This site posed a problem of mixed chemistry. Its surface set oily side chains, isoleucine above all, beside charged lysines and glutamates, with stretches of backbone that could still form hydrogen bonds. A good binder had to cover the oily parts without stranding a charge or a polar group. The target was the MPN domain of UPF0758 protein CD630_11440 from Clostridioides difficile, and the binder was a nanobody, a single antibody domain that reaches its target mainly through three loops, CDR1, CDR2 and CDR3.

Everything here was computed, not measured: a structure prediction model supplied the poses, and its interface score, not an assay, decided how each mutant fared.

Residues were numbered sequentially along each chain, not by an antibody scheme.

Target sequence: KIMNPWDIQRYYMDSLRYLKKEVFKAVLLNTKNEIISDVDVSIGTLSSSLVHPREVFKEAIRRSASKIIVMHNHPSGSVEPSREDKNITSRLIKCGEIIGIEIIDHIIIGDGLYFSFKENMII

Starting nanobody, the first parent sequence: EVQLVESGGGLVQAGESLRLSCAASGSLDDFLSLGWYRQPPGKQREGVAAILGNGKLKYAESVKGRFAISKANAKNTVYLQMNSLRPEDTAVYYCKVFNMDGMYWGQGTQVTVSS

Predicted starting complex, target first:
Amino acid sequence: KIMNPWDIQRYYMDSLRYLKKEVFKAVLLNTKNEIISDVDVSIGTLSSSLVHPREVFKEAIRRSASKIIVMHNHPSGSVEPSREDKNITSRLIKCGEIIGIEIIDHIIIGDGLYFSFKENMII
Amino acid sequence: EVQLVESGGGLVQAGESLRLSCAASGSLDDFLSLGWYRQPPGKQREGVAAILGNGKLKYAESVKGRFAISKANAKNTVYLQMNSLRPEDTAVYYCKVFNMDGMYWGQGTQVTVSS
């Protein structure tokens, strides 16, 4: 059960922190904030063309998820959001509002560090 | 680059109200998050209230119903109306803007609430 950003980053940190390439992951949640499944949406350089709303939401719709947490790692180890990270997040939030499956956080994983858009009151 | 200047802090009694202002040197039209944080004595900085880029308002549970955030576009100014103040609200209050270019903080304004 996921209650805060620390819970989710703790679960995924070791699988993401050592990767040599960026991986964008969608973590699907039910109404009780339990993880239903997760999907790797993109591997390699993140861009709005590679992380498209249809790729993020298609599995969420099929699985009847109520909420999504999106995550990705920075191989550099830093956690500061890039301009592209901000753009992707803004687009996904707008789409989630229309579709009715809320994007409740975006978490960036570095080397033992994380950045949560929700903790920083961006979401 | 956006420069932020907070004002309106001071010493007040419990139960009174105070209104903080945050004047921006640049446009506040393009932001992901715009709001207020506070740092109580000897504690970590915590979020208080924010206006998101889509217009939604967010509040910390401890201030819901007592604090109200607003924005005056014509004045490039963000306000925090603080009602029913408690000694626990004593802190340095910071204005923050998060936009596509970066994260910008003001220097802070002291709010002290005496019992």

For this starting nanobody, the model gave no placement on the target that could be trusted.

## Gly53Ser

As for Gly53Ser, the binder ended up predicted to bind about as well as before, so the parent sequence stayed as it was. Residue 53 sits in CDR2. The swap put a small hydroxyl where there had been no side chain at all. Neither version was placed reliably against the target, so there were no contacts with which to explain the result.

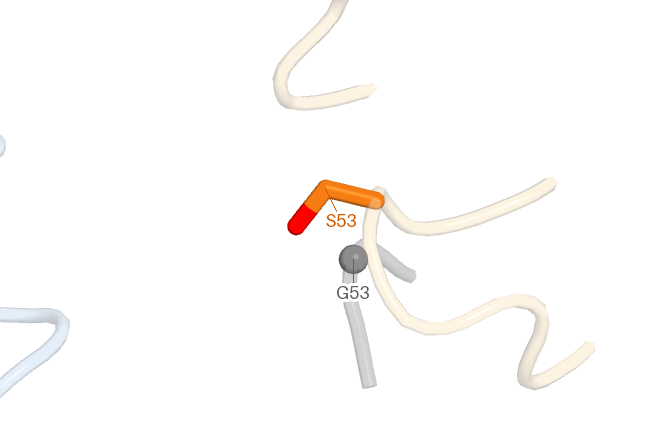
Gly53Ser in close-up, with the old residue in gray and the new one in orange; no target residue, which would be blue, is close enough to be drawn. Throughout, dashed lines are the polar contacts of just the one model drawn; the text follows the consensus of the predictions, so the two can differ.

## Leu52Arg and Met100Phe

There was reason to expect that Leu52Arg with Met100Phe made binding to the target stronger, and this mutant became the new parent sequence. Residue 52 is in CDR2 and residue 100 in CDR3. The parent had no reliable pose, but now there was one to read. Arg52 lay against the target's Ile122 and Ile123. Phe100 rested on the target's Lys86 and Asn87, while its backbone hydrogen-bonded to Arg83 and Lys86. Phenylalanine's aromatic ring may have offered a broader oily face than methionine, but the two swaps came together and the gain could not be divided between them.

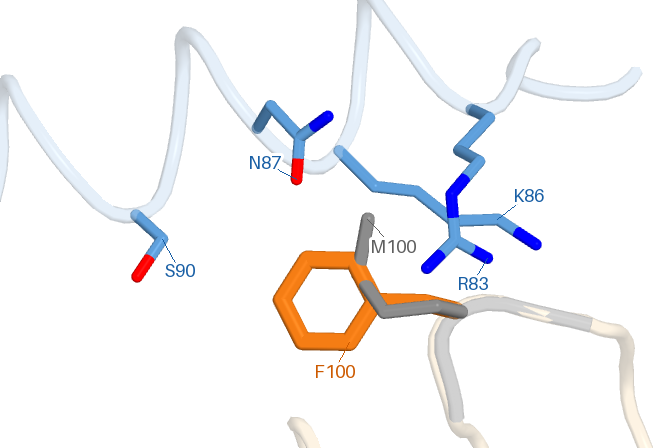
Met100Phe in close-up, with target residues Arg83, Lys86, Asn87 and Ser90.

## Phe98Trp

After Phe98Trp, the binder was predicted to bind far more loosely, and the parent sequence was kept. Phe98, in CDR3, had been nestled among the target's Pro81, Lys86, Phe115 and Ile122. With tryptophan there, the model no longer settled on a dependable pose. Both side chains are aromatic, so the likeliest difference was size: the larger ring system may not have fitted this arrangement.

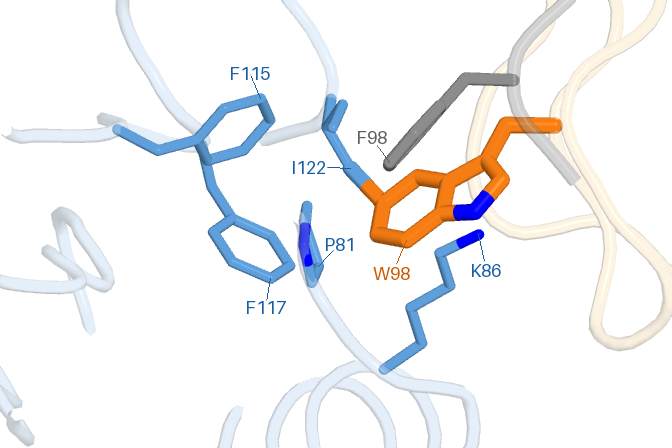
Phe98Trp in close-up, with target residues Pro81, Lys86, Phe115, Phe117 and Ile122.

## Gly53Arg and Phe98Trp

With Gly53Arg and Phe98Trp together, binding was predicted to deteriorate sharply versus the parent sequence, which again stayed in place. Gly53 had made no lasting contact with the target, whereas Phe98 had the same four neighbors as before. Neither new residue could be placed with any assurance. The tryptophan's bulk may again have been the obstacle, and a new positive charge in CDR2 did not rescue it.

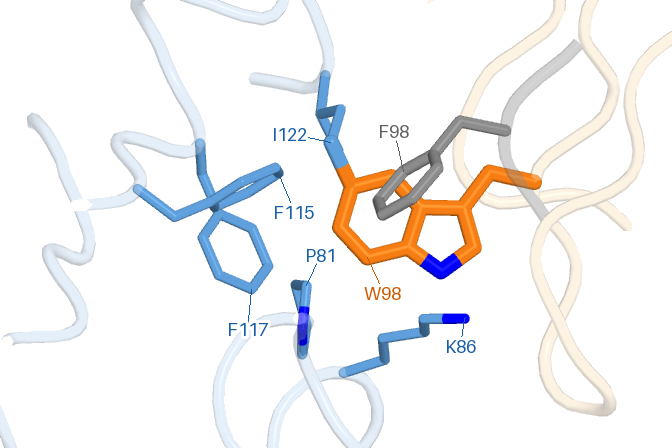
Phe98Trp, from the mutant that also carried Gly53Arg, with target residues Pro81, Lys86, Phe115, Phe117 and Ile122.

## Asn54Leu and Lys58Asn

We evaluated Asn54Leu with Lys58Asn, both in CDR2. This binder was predicted to bind far more weakly than the parent sequence, so it was set aside. In the parent, Asn54 hydrogen-bonded to the target's Glu97. The side chain of Lys58 hydrogen-bonded to the backbone of the target's Lys118 and Ile123 and lay along Met121. The mutant had no trustworthy pose. Leucine cannot hydrogen-bond through its side chain, which may have cost the link to Glu97, but the pair left the blame unassigned.

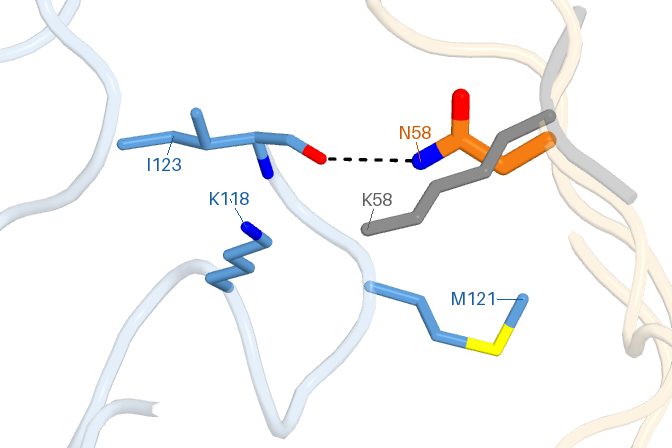
Lys58Asn in close-up, with target residues Lys118, Met121 and Ile123.

## Ser33Leu and Lys56Tyr

As far as binding the target went, Ser33Leu with Lys56Tyr was predicted to be strongly detrimental, and the parent sequence did not change. Ser33, in CDR1, had used its side chain to hydrogen-bond to the backbone of the target's Met121, and it also touched Ile122. Lys56, in CDR2, had only grazed Glu97. The mutant's pose was too uncertain to read. Leucine's side chain has no polar group to replace serine's hydrogen bond, a plausible part of the loss.

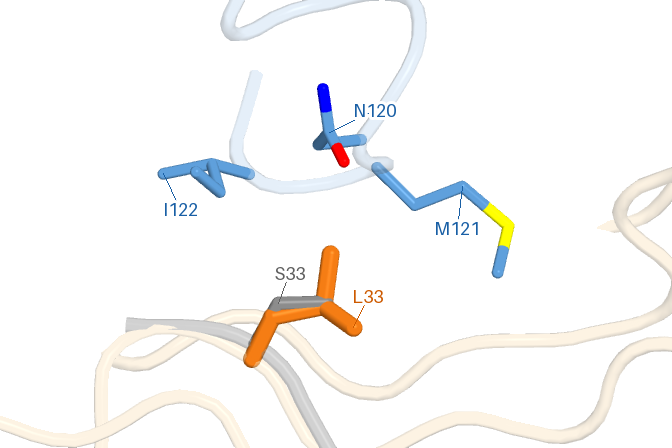
Ser33Leu, with the mutant laid onto the earlier design's pose, and target residues Asn120, Met121 and Ile122.

## Gly53Arg and Lys58Asn

As for Gly53Arg with Lys58Asn, the binder ended up with better predicted binding and became the new parent sequence. Both positions are in CDR2. Arg53 formed a salt bridge with the target's Glu97, where glycine had offered nothing steady. Asn58 kept a side-chain hydrogen bond to the backbone of Lys118 and its contact with Met121, but gave up the one to Ile123.

The whole pose also shifted. Arg52 gained a salt bridge with the target's Glu102, and the binder's Tyr37 a hydrogen bond to the backbone of Ile122, while Ser33 lost its bond to Met121. New pairings of opposite charge may have helped, though the swaps were not tested apart.

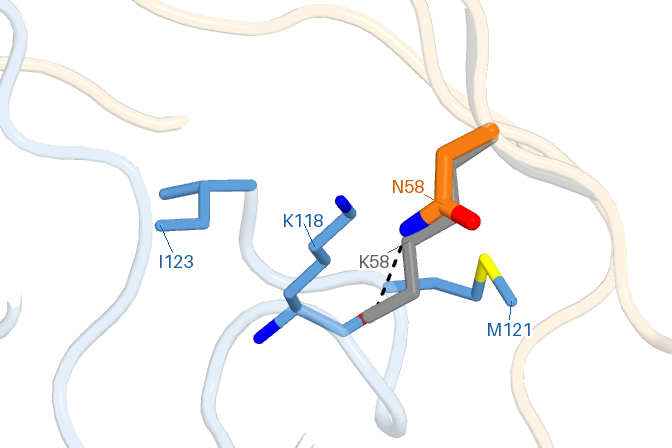
Lys58Asn, with the old binder laid onto the new pose, and target residues Lys118, Met121 and Ile123.

## Asn54Leu and Phe98Trp

There was reason to expect that Asn54Leu with Phe98Trp made binding to the target weaker, so the parent sequence stood. In the shifted pose, Asn54 had only brushed the target's Glu97 and Glu102; Leu54 now rested more firmly on Glu97. Phe98 had touched Lys86, Ser90, Ile122 and Ile123. Trp98 gave up Ser90 but reached Thr89 and Phe117. On paper the contacts looked at least as rich, so they did not explain the decline.

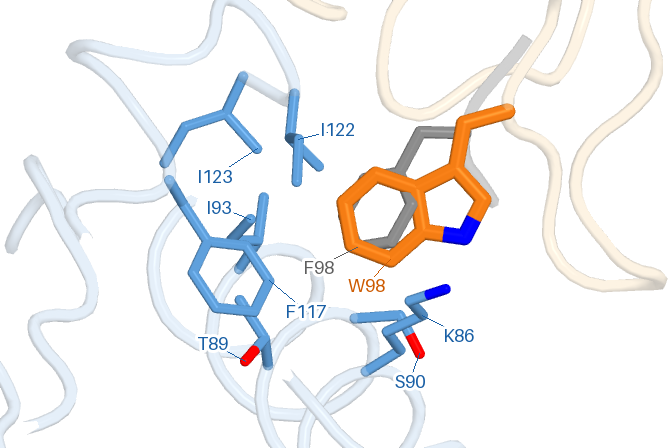
Phe98Trp, from the mutant that also carried Asn54Leu, with target residues Lys86, Thr89, Ser90, Ile93, Phe117, Ile122 and Ile123.

## Asn54Leu, Lys56Arg and Phe98Trp

After Asn54Leu, Lys56Arg and Phe98Trp, the binder was predicted to bind more tightly, and it became the new parent sequence. Leu54 again lay on the target's Glu97. Trp98 now spanned Lys86, Thr89, Ser90, Ile93, Phe117, Ile122 and Ile123. Residue 56 touched Glu102 and formed a salt bridge with it both before and after the swap.

This mutant differed from the previous one only by Lys56Arg, so arginine at 56 made the difference in that company. Why was less clear, since both side chains are positively charged and their listed contacts were the same.

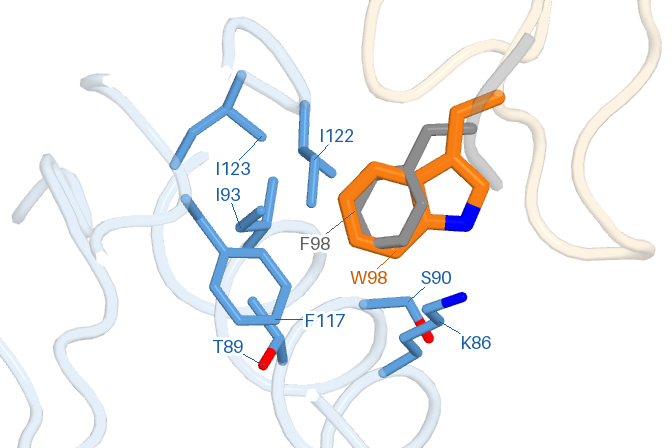
Phe98Trp, from the mutant that also carried Asn54Leu and Lys56Arg, with target residues Lys86, Thr89, Ser90, Ile93, Phe117, Ile122 and Ile123.

## Arg52Ile and Trp98Phe

With Arg52Ile and Trp98Phe, predicted binding fell far below that of the parent sequence, which was retained. Arg52 had formed a salt bridge with the target's Glu102, hydrogen-bonded through its side chain to the backbone of Ile103, and touched Ile123. Ile52 kept only a faint brush with Ile123. Phe98 held on to Lys86, Ile122 and Ile123 but lost the other four neighbors. The pose shifted as well. An uncharged isoleucine cannot pair with Glu102, a likely contributor, though the smaller ring at 98 may have mattered too.

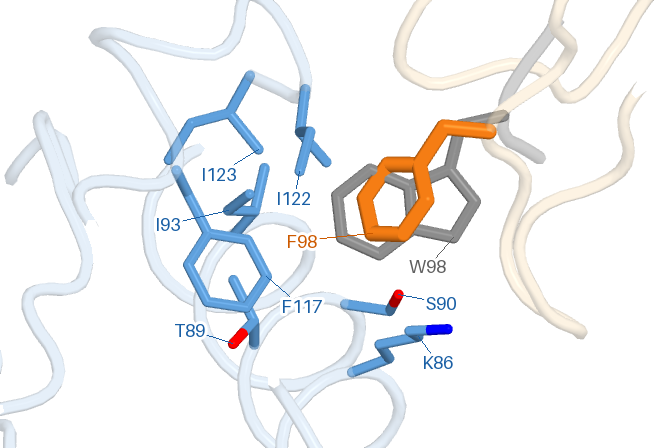
Trp98Phe, from the mutant that also carried Arg52Ile, with target residues Lys86, Thr89, Ser90, Ile93, Phe117, Ile122 and Ile123.

## Arg53Asp and Lys96Ile

We evaluated Arg53Asp with Lys96Ile. This binder was predicted to bind much more weakly than the parent sequence, and it went no further. Arg53 had paired with the target's Glu97. Lys96, in CDR3, had used its side chain to hydrogen-bond to the backbone of Met121 and Ile122. No dependable pose remained. Aspartate would have set a negative charge near the negative Glu97, a probable source of repulsion, but the loss of Lys96 could have done equal harm.

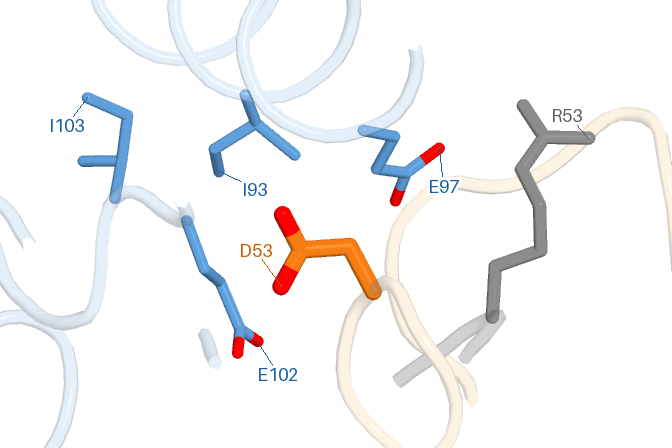
Arg53Asp, with the mutant laid onto the earlier design's pose, and target residues Ile93, Glu97, Glu102 and Ile103.

## Arg52Val and Phe100Ser

As far as binding the target went, Arg52Val with Phe100Ser was predicted to be severely detrimental, so the parent sequence held. Val52 kept the contact with the target's Ile123 but lost the salt bridge with Glu102 and the hydrogen bond to the backbone of Ile103. At 100, an oily contact with Lys94 became a hydrogen bond. Elsewhere, the binder's Arg56 came near the target's Lys118, positive beside positive. The missing charge at 52 was a reasonable suspect, but not an isolated one.

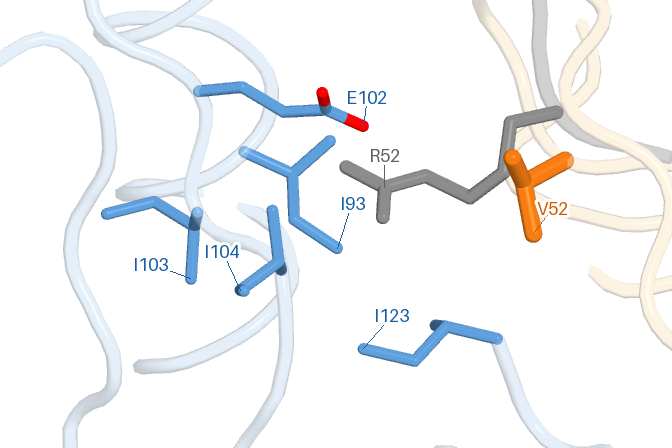
Arg52Val, from the mutant that also carried Phe100Ser, with target residues Ile93, Glu102, Ile103, Ile104 and Ile123.

## Ser33Asn and Arg56Ala

As for Ser33Asn with Arg56Ala, the binder ended up with worse predicted binding, and the parent sequence was kept. Asn33 preserved what Ser33 had: a side-chain hydrogen bond to the backbone of the target's Ile122 and contact with Ile123. Ala56 retained only a trace of contact with Glu102, where arginine had formed a salt bridge. Alanine carries no charge, so that lost pairing was the more visible cause, if not a proven one.

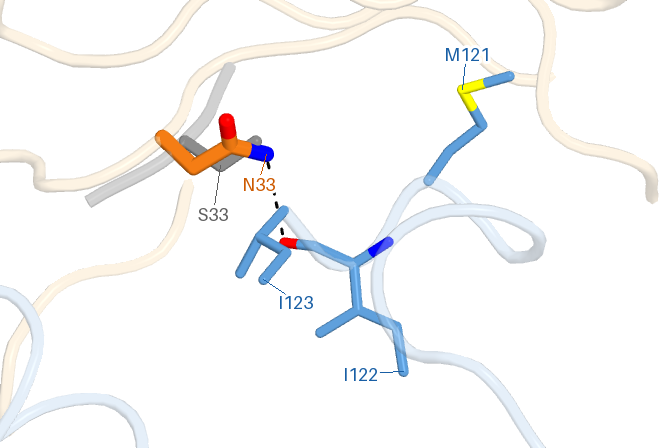
Ser33Asn, from the mutant that also carried Arg56Ala, with target residues Met121, Ile122 and Ile123.

## Leu34Met

There was reason to expect that Leu34Met made binding to the target stronger, and it became the new parent sequence. Residue 34, in CDR1, had no steady contact with the target before or after. The changes appeared elsewhere: Arg56 now also touched the target's Ile104, and the binder's Met103 reached Ile122. Both leucine and methionine are oily, but they differ in shape, so the effect may have passed through the binder's own packing. The contacts alone did not settle it.

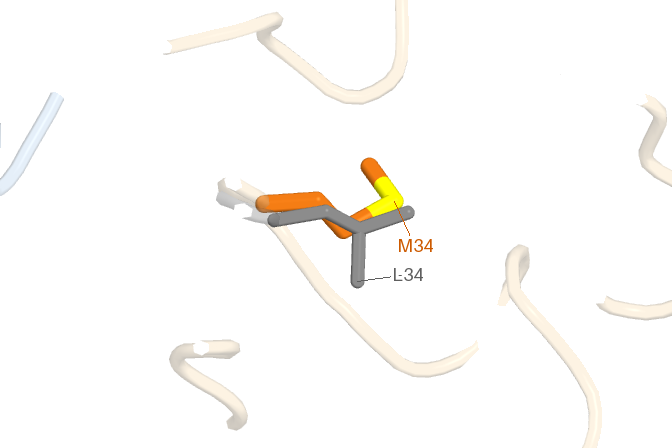
Leu34Met in close-up; no target residue is close enough to be drawn.

## Leu54Tyr, Asn58Pro and Phe100His

After Leu54Tyr, Asn58Pro and Phe100His, the binder was predicted to bind far more loosely, and the parent sequence remained. Leu54 had rested on the target's Glu97, and Phe100 on Ser90 and Lys94. The side chain of Asn58 had hydrogen-bonded to the backbone of Lys118 and Ile123. The mutant gave no readable pose. Proline's side chain cannot make asparagine's hydrogen bonds, one likely cost among three simultaneous swaps.

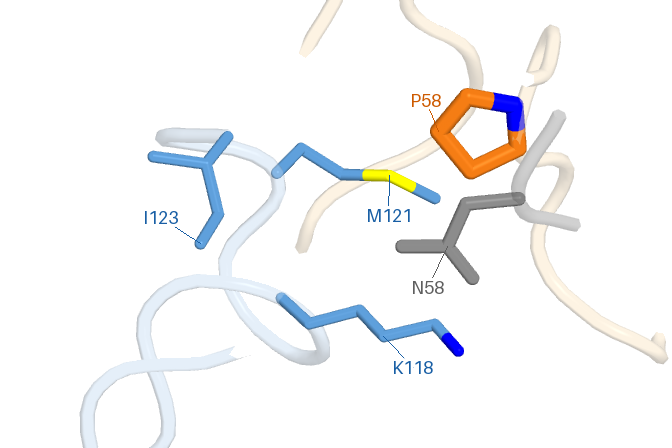
Asn58Pro, from the mutant that also carried Leu54Tyr and Phe100His, with target residues Lys118, Met121 and Ile123.

## Asn58Ser

With Asn58Ser alone, binding was predicted to deteriorate greatly versus the parent sequence, which was left unchanged. Here a single swap cost the model its reliable pose. Asn58 had hydrogen-bonded to the backbone of the target's Lys118 and Ile123 and touched Met121. Serine is polar too, but shorter, so it may not have reached as well.

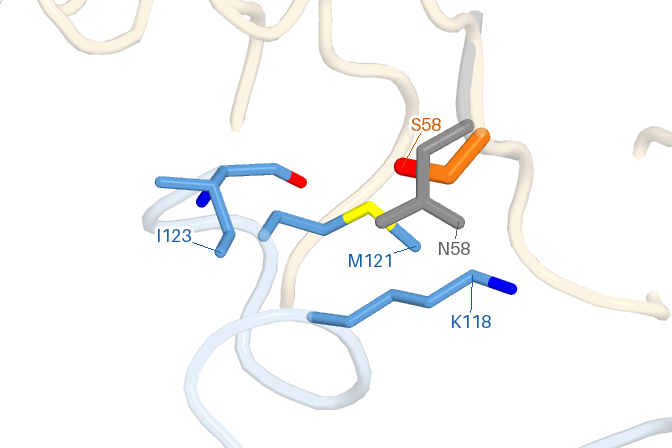
Asn58Ser, with the mutant laid onto the earlier design's pose, and target residues Lys118, Met121 and Ile123.

## Arg56Asp and Asn58Glu

We evaluated Arg56Asp with Asn58Glu. This binder was predicted to bind far more weakly than the parent sequence, so it was dropped. Arg56 had paired with the target's Glu102 and touched Ile104, while Asn58 had held the backbone of Lys118 and Ile123. Neither replacement could be placed reliably. Aspartate at 56 would have faced Glu102 with a like charge, a plausible reason, although the swap at 58 may have contributed.

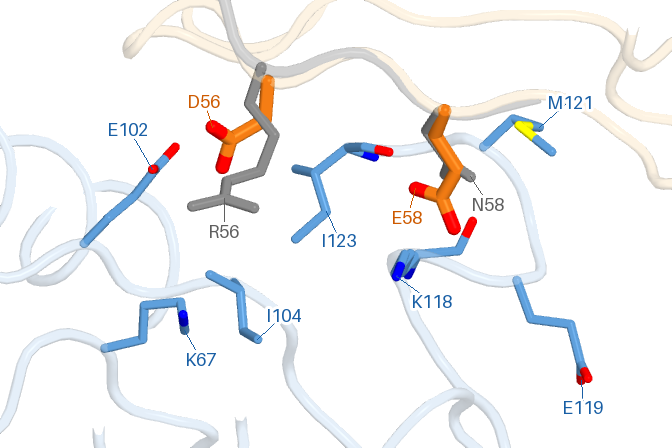
Arg56Asp and Asn58Glu, with the mutant laid onto the earlier design's pose, and target residues Lys67, Glu102, Ile104, Lys118, Glu119, Met121 and Ile123.

## Arg53Gly and Leu54Phe

As far as binding the target went, Arg53Gly with Leu54Phe was predicted to be highly detrimental, and the parent sequence stood. Both original residues had lain against the target's Glu97, with Arg53 also forming a salt bridge to it. The mutant's pose was not dependable. Glycine has no side chain to supply that charge, which may account for part of the drop; the effect of phenylalanine at 54 could not be separated out.

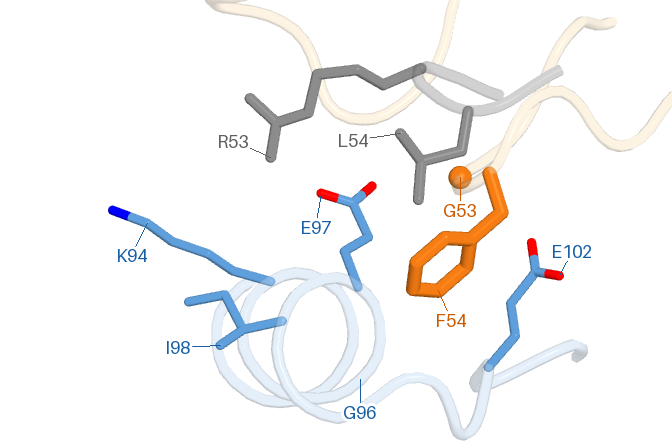
Arg53Gly and Leu54Phe, with the mutant laid onto the earlier design's pose, and target residues Lys94, Gly96, Glu97, Ile98 and Glu102.

## Phe100Met

As for Phe100Met, the binder ended up predicted to bind about as well as before, so the parent sequence was not replaced. Phe100 had touched the target's Ser90 and Lys94, and Met100 made no steady contact with either. The prediction hardly moved despite that loss, which suggests that those contacts carried little weight.

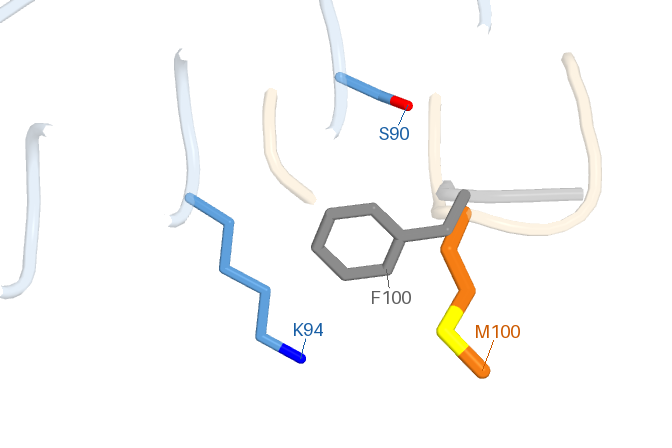
Phe100Met in close-up, with target residues Ser90 and Lys94.

## The sequence that emerged

The best design overall was the Leu34Met mutant, with all the swaps carried forward before it. It was predicted to bind far better than the starting nanobody, in a pose the model now trusted.

Best design: EVQLVESGGGLVQAGESLRLSCAASGSLDDFLSMGWYRQPPGKQREGVAAIRRLGRLNYAESVKGRFAISKANAKNTVYLQMNSLRPEDTAVYYCKVWNFDGMYWGQGTQVTVSS

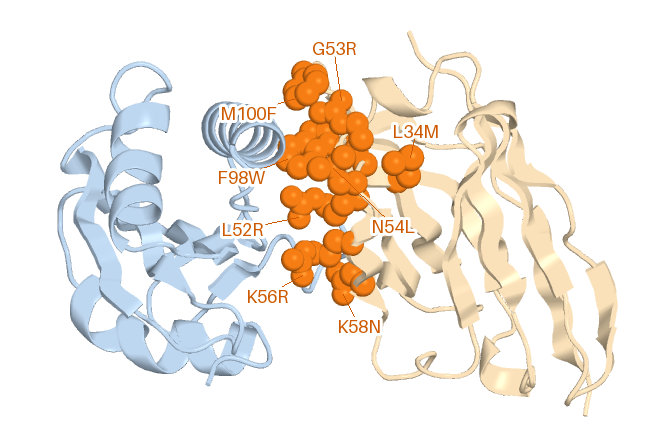
The whole final complex, with the target in pale blue, the binder in pale orange, and the side chains that differ from the start shown as orange spheres.

## What this target wants from a binder

The predictions favored positive charge in CDR2, facing the target's Glu97 and Glu102. Arginines at 52, 53 and 56 made those salt bridges, and every mutant that removed one was predicted to be worse. Each of those losses came with a second swap, so the share due to each arginine stayed uncertain. The clearest evidence was at 56, where arginine outdid lysine in otherwise identical sequences. Acidic side chains at 53 or 56 are best avoided.

Position 58 favored asparagine in the later pose, where its side chain held the target's backbone at Lys118 and Ile123. Serine alone was predicted to be far worse there, and proline and glutamate fared no better in combination. Ser33 and Lys96 also bonded to backbone through their side chains, so polar groups look sensible at both, though neither was tested alone.

Position 98 favored a large aromatic side chain over the oily patch around Ile93, Phe117, Ile122 and Ile123, but tryptophan paid off only after the pose had shifted and Arg56 was present. At 54, leucine belonged to the best design, without separate proof of its value. Position 100 accepted phenylalanine or methionine about equally. Leu34Met was a reminder that a residue with no steady contact with the target can still matter.

The broad lesson the predictions support is to match the glutamates with arginine, satisfy the exposed backbone with polar side chains of the right length, cover the isoleucines with an aromatic ring, and retest a failed swap once the pose has changed.